# Substitutions at the interface of a nanobody with cytidine deaminase

The starting design is a 118-residue nanobody (VHH) with no reliably predicted position on its target, cytidine deaminase from Methanospirillum lacunae. All structures and effects on binding described here are computed, not measured.

Target sequence: MPDQVSIEAQNNSYCPYSHFKVGAALLTANGAVFTGANVENVIYGSSVTAAEVAVYKAVSEGEQTFSAIAVMSSGGDFAYPCGSDRQKISEFGLDTRVVVSNGSEMKVTTIRDLLPNSFGPTDLA

Starting nanobody: QVQLVESGGGLVRPGGSLRLSCAASGSISGLFTMGWYRQAPGKQRELVARIFSDGVTDYADSVKGRFTISRDNAKNAVYLQMNSLKPEDTAVYYCNALFVGRPLKVYWGQGTQVTVSS

This is the structural model for those sequences.
């Protein structure tokens, strides 16, 4: 790597319906970084989240042990992973750190801490 | 804008020690992790050690007990103390930093060569 690199994952978002850009960076235990951005569909059930993209990229490249996932949105509020994303990330470990930012502040937690609020529709819908 | 400046690499005999340094300059708001990765010829880049903003550290299994990462918050710098070096540790070592903010940014240093050879 001859040059310093920054990743602005949310800039690659496809969000013509919500106008809500979300980016994610997944850090694996082996040190790889996988980015994702949300991809909306006119049929909303076919949309995918930034976190899903990052996880699927990592797994498809053979990386299944995660250290942290960072999620950032354009909306100014913290964009925690939704319950479905929490479940998908939890498949690979409960100690994965979740970092969320609103552009000014950063909060750090874990998938384990988010599980009571992420385990299906009763608490997060 | 953030720049990562690395130093401390070199040639050392097996069993020797080196200390790598990496300093972040510029705005450090949102700094979440700093750490070290390495890449040997023909191999994938791998994590060596990393330190999170809360002080928690991660190490690759192959370096546990031999390498120690530490942080100097006043200088926004991290250090990798590498003891009991082996030929298998030969690689280019890259400083890495992740900033969680608007936007999310991952920065890499230019790399410093570490060669462990008789």
């Amino acid at each position: 790597m001859p040059d310093q690199v920054s990743i602005e994952a949310q800039n690659n978002s496809y969000c013509p319906y919500s106008h809500f850009k979300v980016g994610a960076a997944l850090l694996t235990a082996n040190g790889a970084v996988f980015t994702g951005a949300n991809v909306e569909n006119v049929i909303y059930g076919s949309s995918v989240t930034a976190a899903e993209v990052a996880v699927y990229k990592a797994v498809s490249e053979g990386e299944q042990t995660f250290s942290a996932i960072a999620v950032m949105s354009s909306g100014g509020d913290f964009a925690y992973p939704c319950g479905s994303d929490r479940q998908k990330i939890s498949e690979f470990g409960l100690d994965t750190r979740v970092v969320v930012s609103n552009g000014s502040e950063m909060k750090v937690t874990t998938i384990r801490d988010l599980l009571p609020n992420s385990f299906g529709p009763t608490d997060l819908a | 804008q953030v720049q990562l400046v690395e130093s401390g690499g070199g040639l050392v005999r097996p069993g020797g020690s080196l200390r790598l340094s990496c300093a972040a300059s510029g705005s450090i708001s949102g700094l979440f992790t700093m750490g070290w990765y390495r890449q040997a010829p023909g191999k994938q880049r791998e994590l060596v050690a990393r330190i999170f903003s809360d002080g928690v550290t991660d190490y690759a299994d192959s370096v546990k007990g031999r390498f120690t990462i530490s942080r100097d918050n006043a200088k926004n710098a991290v250090y990798l103390q590498m003891n009991s070096l082996k030929p298998e540790d030969t690689a280019v070592y890259y400083c890495n930093a992740l900033f969680v903010g608007r936007p999310l940014k991952v920065y890499w240093g230019q790399g410093t060569q570490v060669t462990v050879s008789s």

Numbering runs sequentially along each chain and follows no antibody scheme. Residues belong to the nanobody unless labelled as the target's. Each mutant is made from, and compared with, the working design, meaning the best one so far.

## Across the CDR loops

Arg50Thr/Gly101Asp is predicted to impair binding. It removes a positive charge from CDR2 and places a negative one at a flexible CDR3 position. Neither the mutant nor the starting design has a dependable pose, so contacts cannot explain the loss.

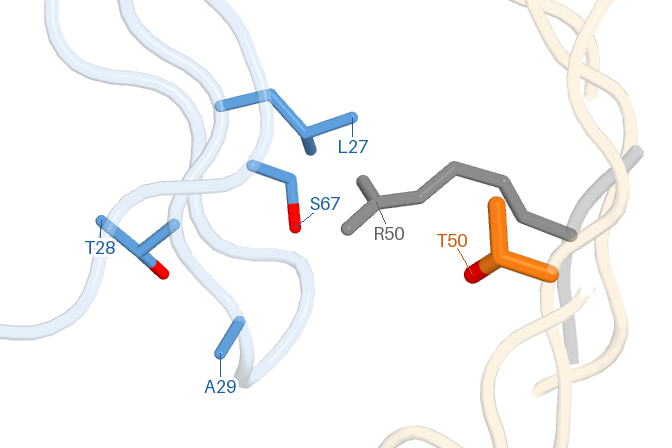
Arg50Thr with target Leu27, Thr28, Ala29 and Ser67; close-ups show the old side chain in gray, the new one in orange and target residues in blue. Dashes in these pictures mark polar contacts in a single prediction; the text counts only contacts that most of the models share.

Gly101Phe/Leu104Ile leaves computed binding about level and is not kept. CDR3 gains an aromatic ring and trades leucine for its β-branched isomer, but the added hydrophobic surface does not settle the nanobody on a site.

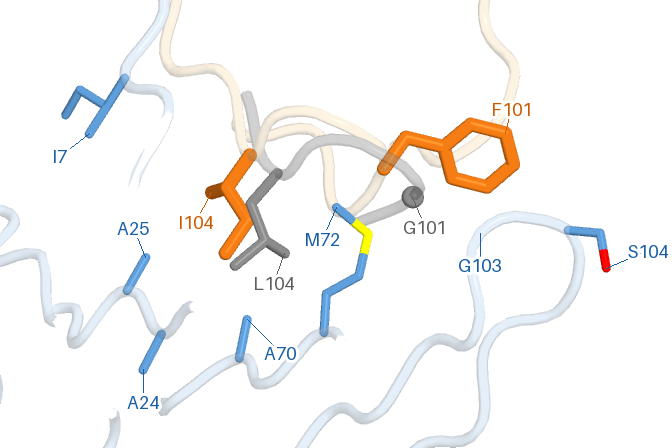
Gly101Phe/Leu104Ile with target Ile7, Ala25, Ala70 and Met72.

Asp54Trp is expected to hurt. A small acidic side chain in CDR2 becomes a bulky aromatic one, and placement remains uncertain. Either the lost charge or the extra volume could be responsible.

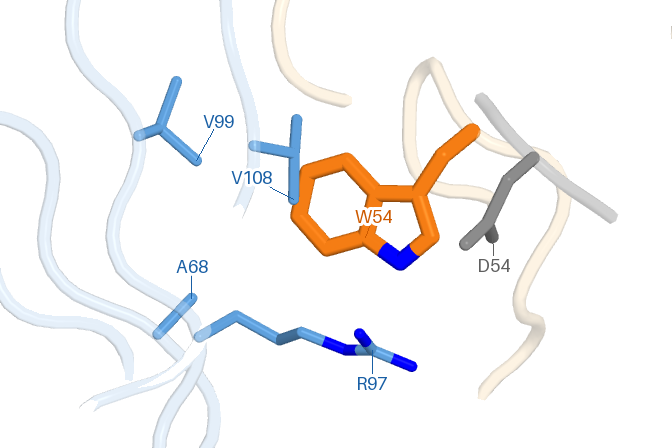
Asp54Trp with target Ala68, Arg97, Val99 and Val108.

With Phe52Val/Val100Phe, computed binding goes down. The pair takes a ring out of CDR2 and adds one to CDR3. Overall composition is unchanged, which suggests that the location of hydrophobic bulk matters, although no reliable contacts show how.

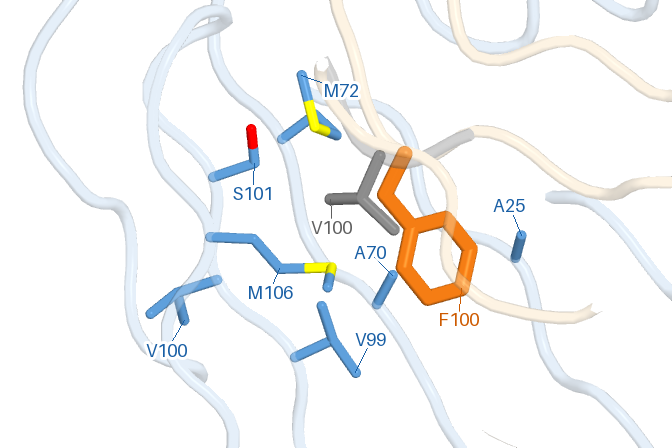
Val100Phe with target Ala25, Ala70, Met72, Val99 and Met106.

Ser53Thr is predicted to be tolerated, with no clear gain. Whereas Ser53 could not be placed, the threonine in CDR2 grazes target Met106 and Val108. Its extra methyl group suits these nonpolar neighbours but may offer too little surface to matter, and the working design keeps serine.

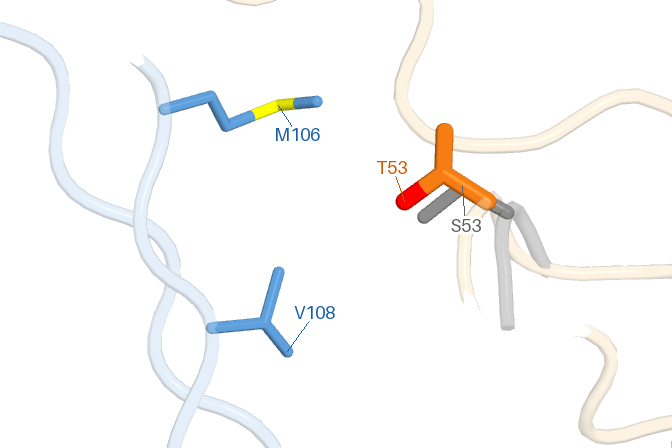
Ser53Thr with target Met106 and Val108.

Leu104Arg/Val106Arg is predicted to destabilize the complex. Two aliphatic CDR3 side chains become long and positively charged, and therefore costlier to bury. That is a plausible cause, but no trustworthy pose exists before or after to support it.

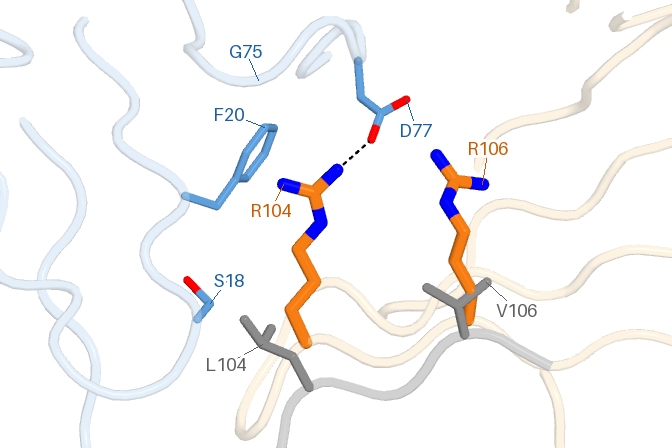
Leu104Arg/Val106Arg with target Ser18, Phe20, Gly75 and Asp77, the old binder laid onto the new pose.

Leu31His/Phe52Val is predicted to be damaging. CDR1 becomes more polar, CDR2 loses a ring, and the binding site stays unresolved. Both mutants carrying Phe52Val fare worse, which hints that the ring is useful, though neither tests it alone.

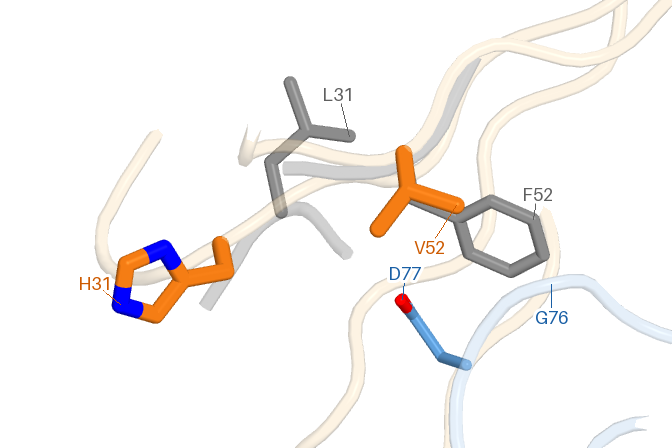
Leu31His/Phe52Val with target Gly76 and Asp77, the old binder laid onto the new pose.

Computed binding falls with Leu31Arg/Asp58Ile/Gly101Lys. Basic side chains enter CDR1 and CDR3 while an acid leaves CDR2, making the nanobody more positive. There are no dependable contacts to interpret, and the starting sequence remains the working design.

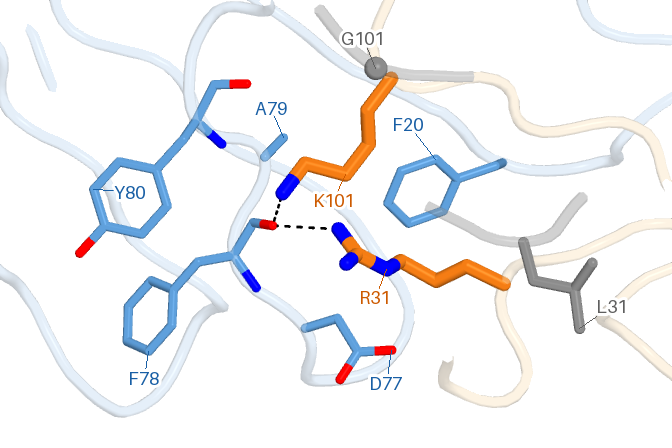
Leu31Arg and Gly101Lys with target Phe20, Asp77, Phe78 and Tyr80, the old binder laid onto the new pose.

## Along CDR2 and the flanks of CDR3

Asp58Glu is predicted to improve binding. The nanobody now takes a defined pose, in which Glu58 of CDR2 forms a hydrogen bond with target Ser67 and a salt bridge with target Arg97. Since the charge is unchanged, the likely advantage is reach: one more methylene lets the carboxylate meet these two strand residues. Glu58 enters the working design.

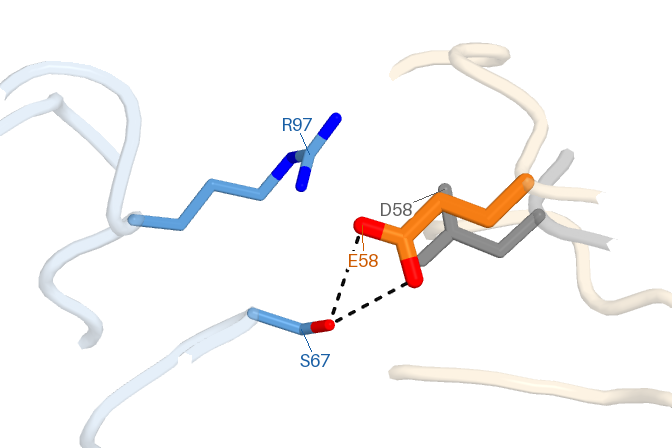
Asp58Glu with target Ser67 and Arg97.

Lys105Thr is expected to help. Lys105 in CDR3 only brushes target Val5 and Ser6, whereas threonine packs against target Glu8. Nearby, Pro103 gains contact with target Gln10, and Leu98 replaces Leu104 against target Ala25. A short, β-branched residue favors an extended backbone and may fit better beside the target's N-terminal strand. Thr105 is carried forward.

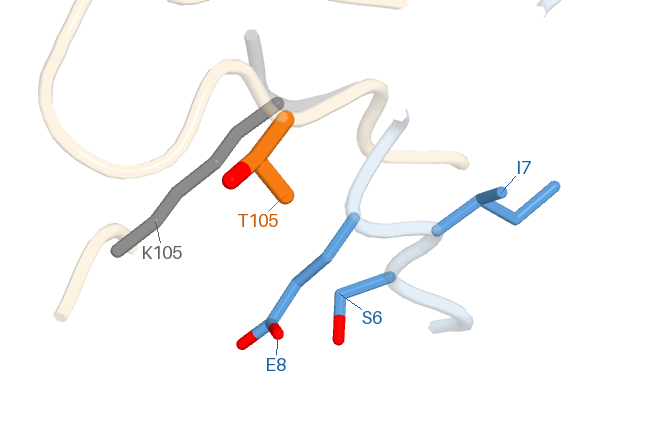
Lys105Thr with target Ser6, Ile7 and Glu8, the old binder laid onto the new pose.

Ser53Gly/Val56Ile is predicted to impair binding and is dropped. Before and after, these CDR2 positions make only glancing contact with target Met106 and Arg97, respectively. The differences lie elsewhere: Val2 and Leu4 lose backbone hydrogen bonds to target Gln4, and Phe32 leaves target Ala68. New packing of Val100 against target Ser101 and of Thr105 against target Ser6 apparently does not compensate. The substituted residues' own contacts leave the result unexplained.

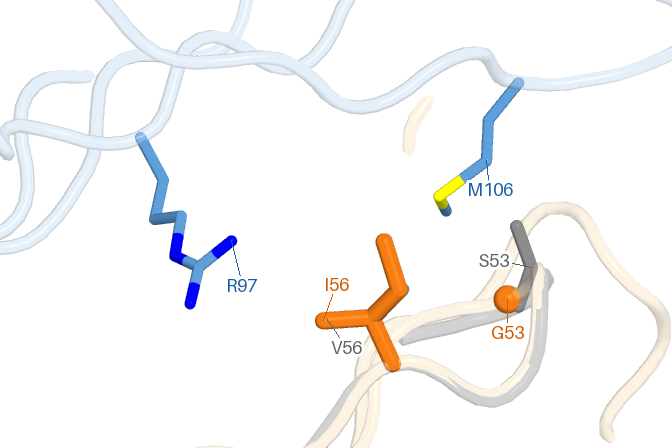
Ser53Gly/Val56Ile with target Arg97 and Met106, the old binder laid onto the new pose.

Val56Ile/Val100Thr/Thr105Lys is predicted to destabilize the complex severely, and the nanobody can no longer be placed reliably. In the working design, Val56 just reaches target Arg97, Thr105 rests on target Glu8, and Val100 sits against target Ala70, Val99 and Met106. Threonine at 100 would bring a hydroxyl into that hydrophobic patch, while lysine at 105 reverses an earlier gain. Both may contribute, but their shares cannot be separated from each other or from that of Ile56. None is kept.

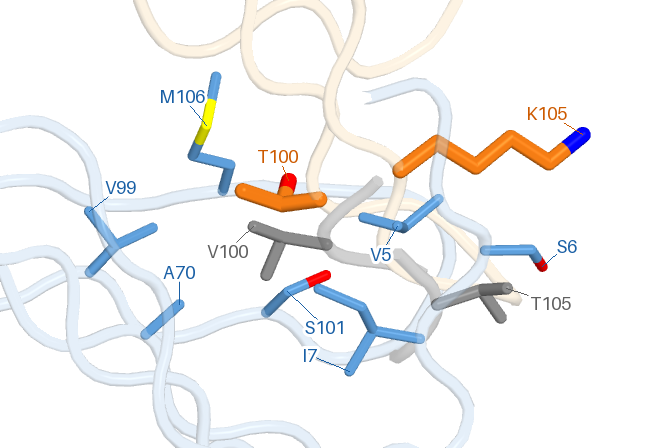
Val100Thr and Thr105Lys with target Val5, Ser6, Ala70, Val99 and Met106.

## The CDR3 tip and the CDR2 surface

With Pro103Arg/Thr105Phe, computed binding goes down. Pro103 lies against target Glu8 and Gln10; the arginine keeps the packing with target Glu8, adds a salt bridge to it and hydrogen-bonds to target Ser6. Phe105 meets target Ser6 instead of Glu8. The pose shifts, bringing Val100 onto target Met72 and adding hydrogen bonds from Arg50 to the backbone of target Ala29 and from the Gly101 backbone to target Ser101. However, framework Tyr37 and Leu47 lose their hold on target Gly31, and Leu4 loses its bond to target Gln4. These framework losses may outweigh the attractive new salt bridge, and the working design is unchanged.

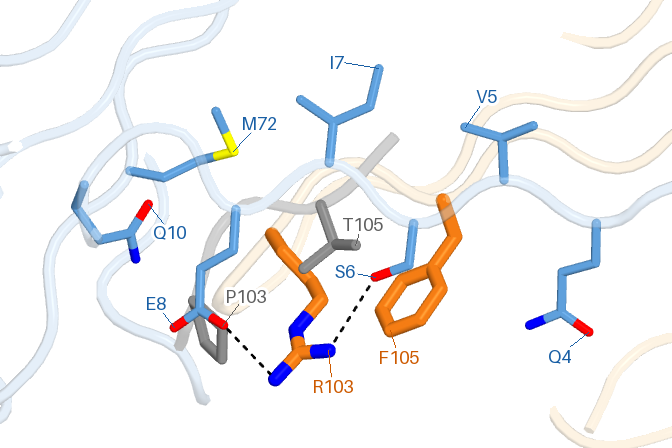
Pro103Arg/Thr105Phe with target Ser6, Glu8 and Gln10.

Ser53Ile/Arg102Tyr is predicted to be advantageous. Isoleucine packs against target Met106, which serine hardly reaches. In CDR3, Arg102 lies on target Met72 and Ser74 and hydrogen-bonds to the backbone of target Ser73, Gly75 and Asn102. Tyrosine gives up those bonds and spreads its ring over target Gln10, Met72, Ser73 and Ser74. Asp54 also gains a salt bridge with target Arg97 and Leu104 returns to target Ala25, while Val100 loses target Met106. Better packing plausibly offsets the lost hydrogen bonds, though neither substitution can be credited alone. Both join the working design.

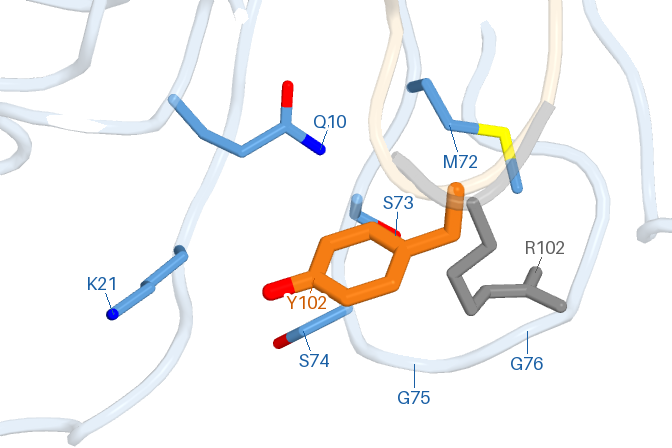
Arg102Tyr with target Gln10, Met72, Ser73, Ser74 and Gly75.

Thr57Pro/Pro103Gly/Val106Ile is predicted to improve binding greatly. Position 57 in CDR2 has no lasting target contact as either residue. Gly103 replaces proline's packing against target Glu8 with light contacts to target Ile7, Glu8, Gln10 and Met72. Val106 pairs its backbone with target Ile7 and touches target Val33, whereas Ile106 pairs with target Val5 in a shifted pose. Phe32 gains target Arg97, and Val100 gains target Met72 and Met106. In exchange, Leu98 leaves target Ala25, Tyr102 leaves target Met72, and Val100 loses a backbone bond to target Ser101. Glycine's flexibility may let CDR3 realign along the target strand, but no mutant isolates that effect. All three substitutions are retained.

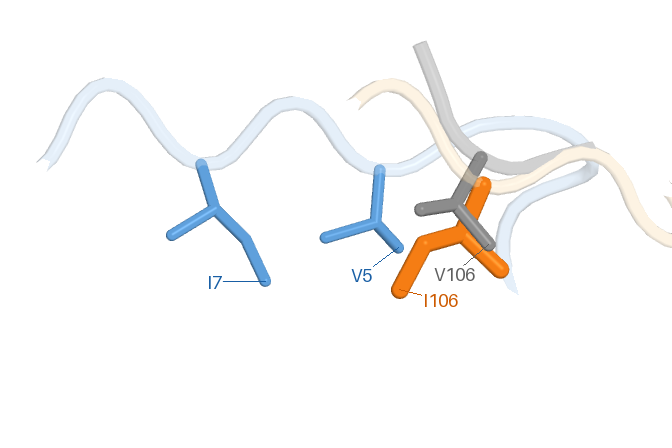
Val106Ile with target Val5 and Ile7, the old binder laid onto the new pose.

Arg50Met/Tyr102Thr/Gly103Val is expected to hurt badly, and it leaves no dependable pose. Methionine cannot reproduce the hydrogen bonds of Arg50 to target Ser67 and the backbone of target Thr28. Threonine is probably too short to replace Tyr102, which lies against target Glu8, Gln10 and Ser74 and hydrogen-bonds to target Asn11. Valine may crowd or stiffen the loop where Gly103 skims the target. Any of these could drive the loss, and the mutant is discarded.

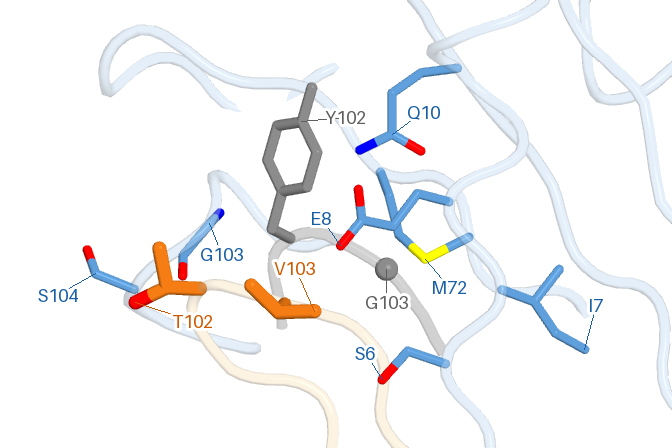
Tyr102Thr and Gly103Val with target Ile7, Glu8, Gln10 and Met72, the mutant laid onto the earlier design's pose.

## The whole interface

The best design is Ser53Ile/Thr57Pro/Asp58Glu/Arg102Tyr/Pro103Gly/Lys105Thr/Val106Ile. It has a confidently modelled interface and is predicted to bind far better than the starting nanobody.

Final sequence: QVQLVESGGGLVRPGGSLRLSCAASGSISGLFTMGWYRQAPGKQRELVARIFIDGVPEYADSVKGRFTISRDNAKNAVYLQMNSLKPEDTAVYYCNALFVGYGLTIYWGQGTQVTVSS

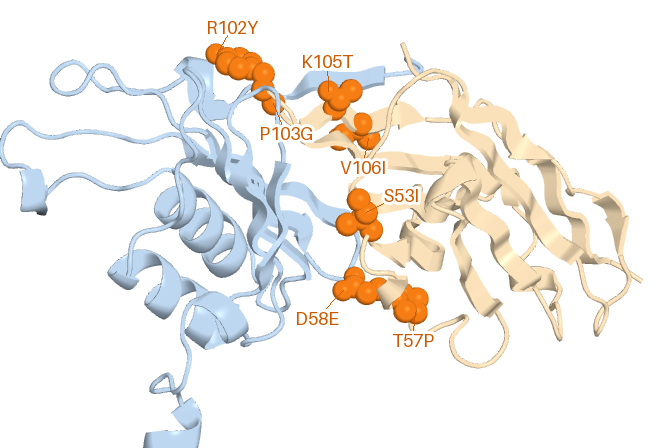
The final complex, with the target in pale blue, the nanobody in pale orange and side chains that differ from the start as orange spheres.

The predictions favor a CDR3 that runs alongside the target's N-terminal strand, with the backbones of Leu104, Ile106 and framework Trp108 paired to target Ile7, Val5 and Asp3. A small hydroxyl side chain suits position 105, where threonine bonds to target Ser6. At the tip, the favored combination is Tyr102, reaching the target helix at Gln10 and Asn11, between glycines at 101 and 103.

They also favor nonpolar side chains over the target's sheet. Val100 covers target Ala70, Met72, Val99 and Met106, Leu104 covers target Ile7, Ala25 and Val33, and Leu98 meets target Leu27. From CDR1, Phe32 spans a patch that includes target Ala68, Val99 and Val108. The framework extends the interface, with Tyr37 and Leu47 at target Gly31 and Arg45 and Trp108 at target Met1.

Around target Ser67 and Arg97, the preferred CDR2 combines the ring of Phe52 with charged partners. Arg50 and the longer acid Glu58 hydrogen-bond to target Ser67, and in the final pose Asp54 supplies the salt bridge to target Arg97. Ile53 and Pro57 are not among the main final contacts, so their roles are less certain.

The predictions disfavor tryptophan at 54, and prefer glutamate to aspartate at 58 and threonine to lysine at 105. More tentatively, because the evidence comes from combined substitutions, they argue against polar or bulky residues at 100, arginines at 104 and 106, removal of Arg50 or the rings at 52 and 102, and new loop contacts that come at the framework's expense.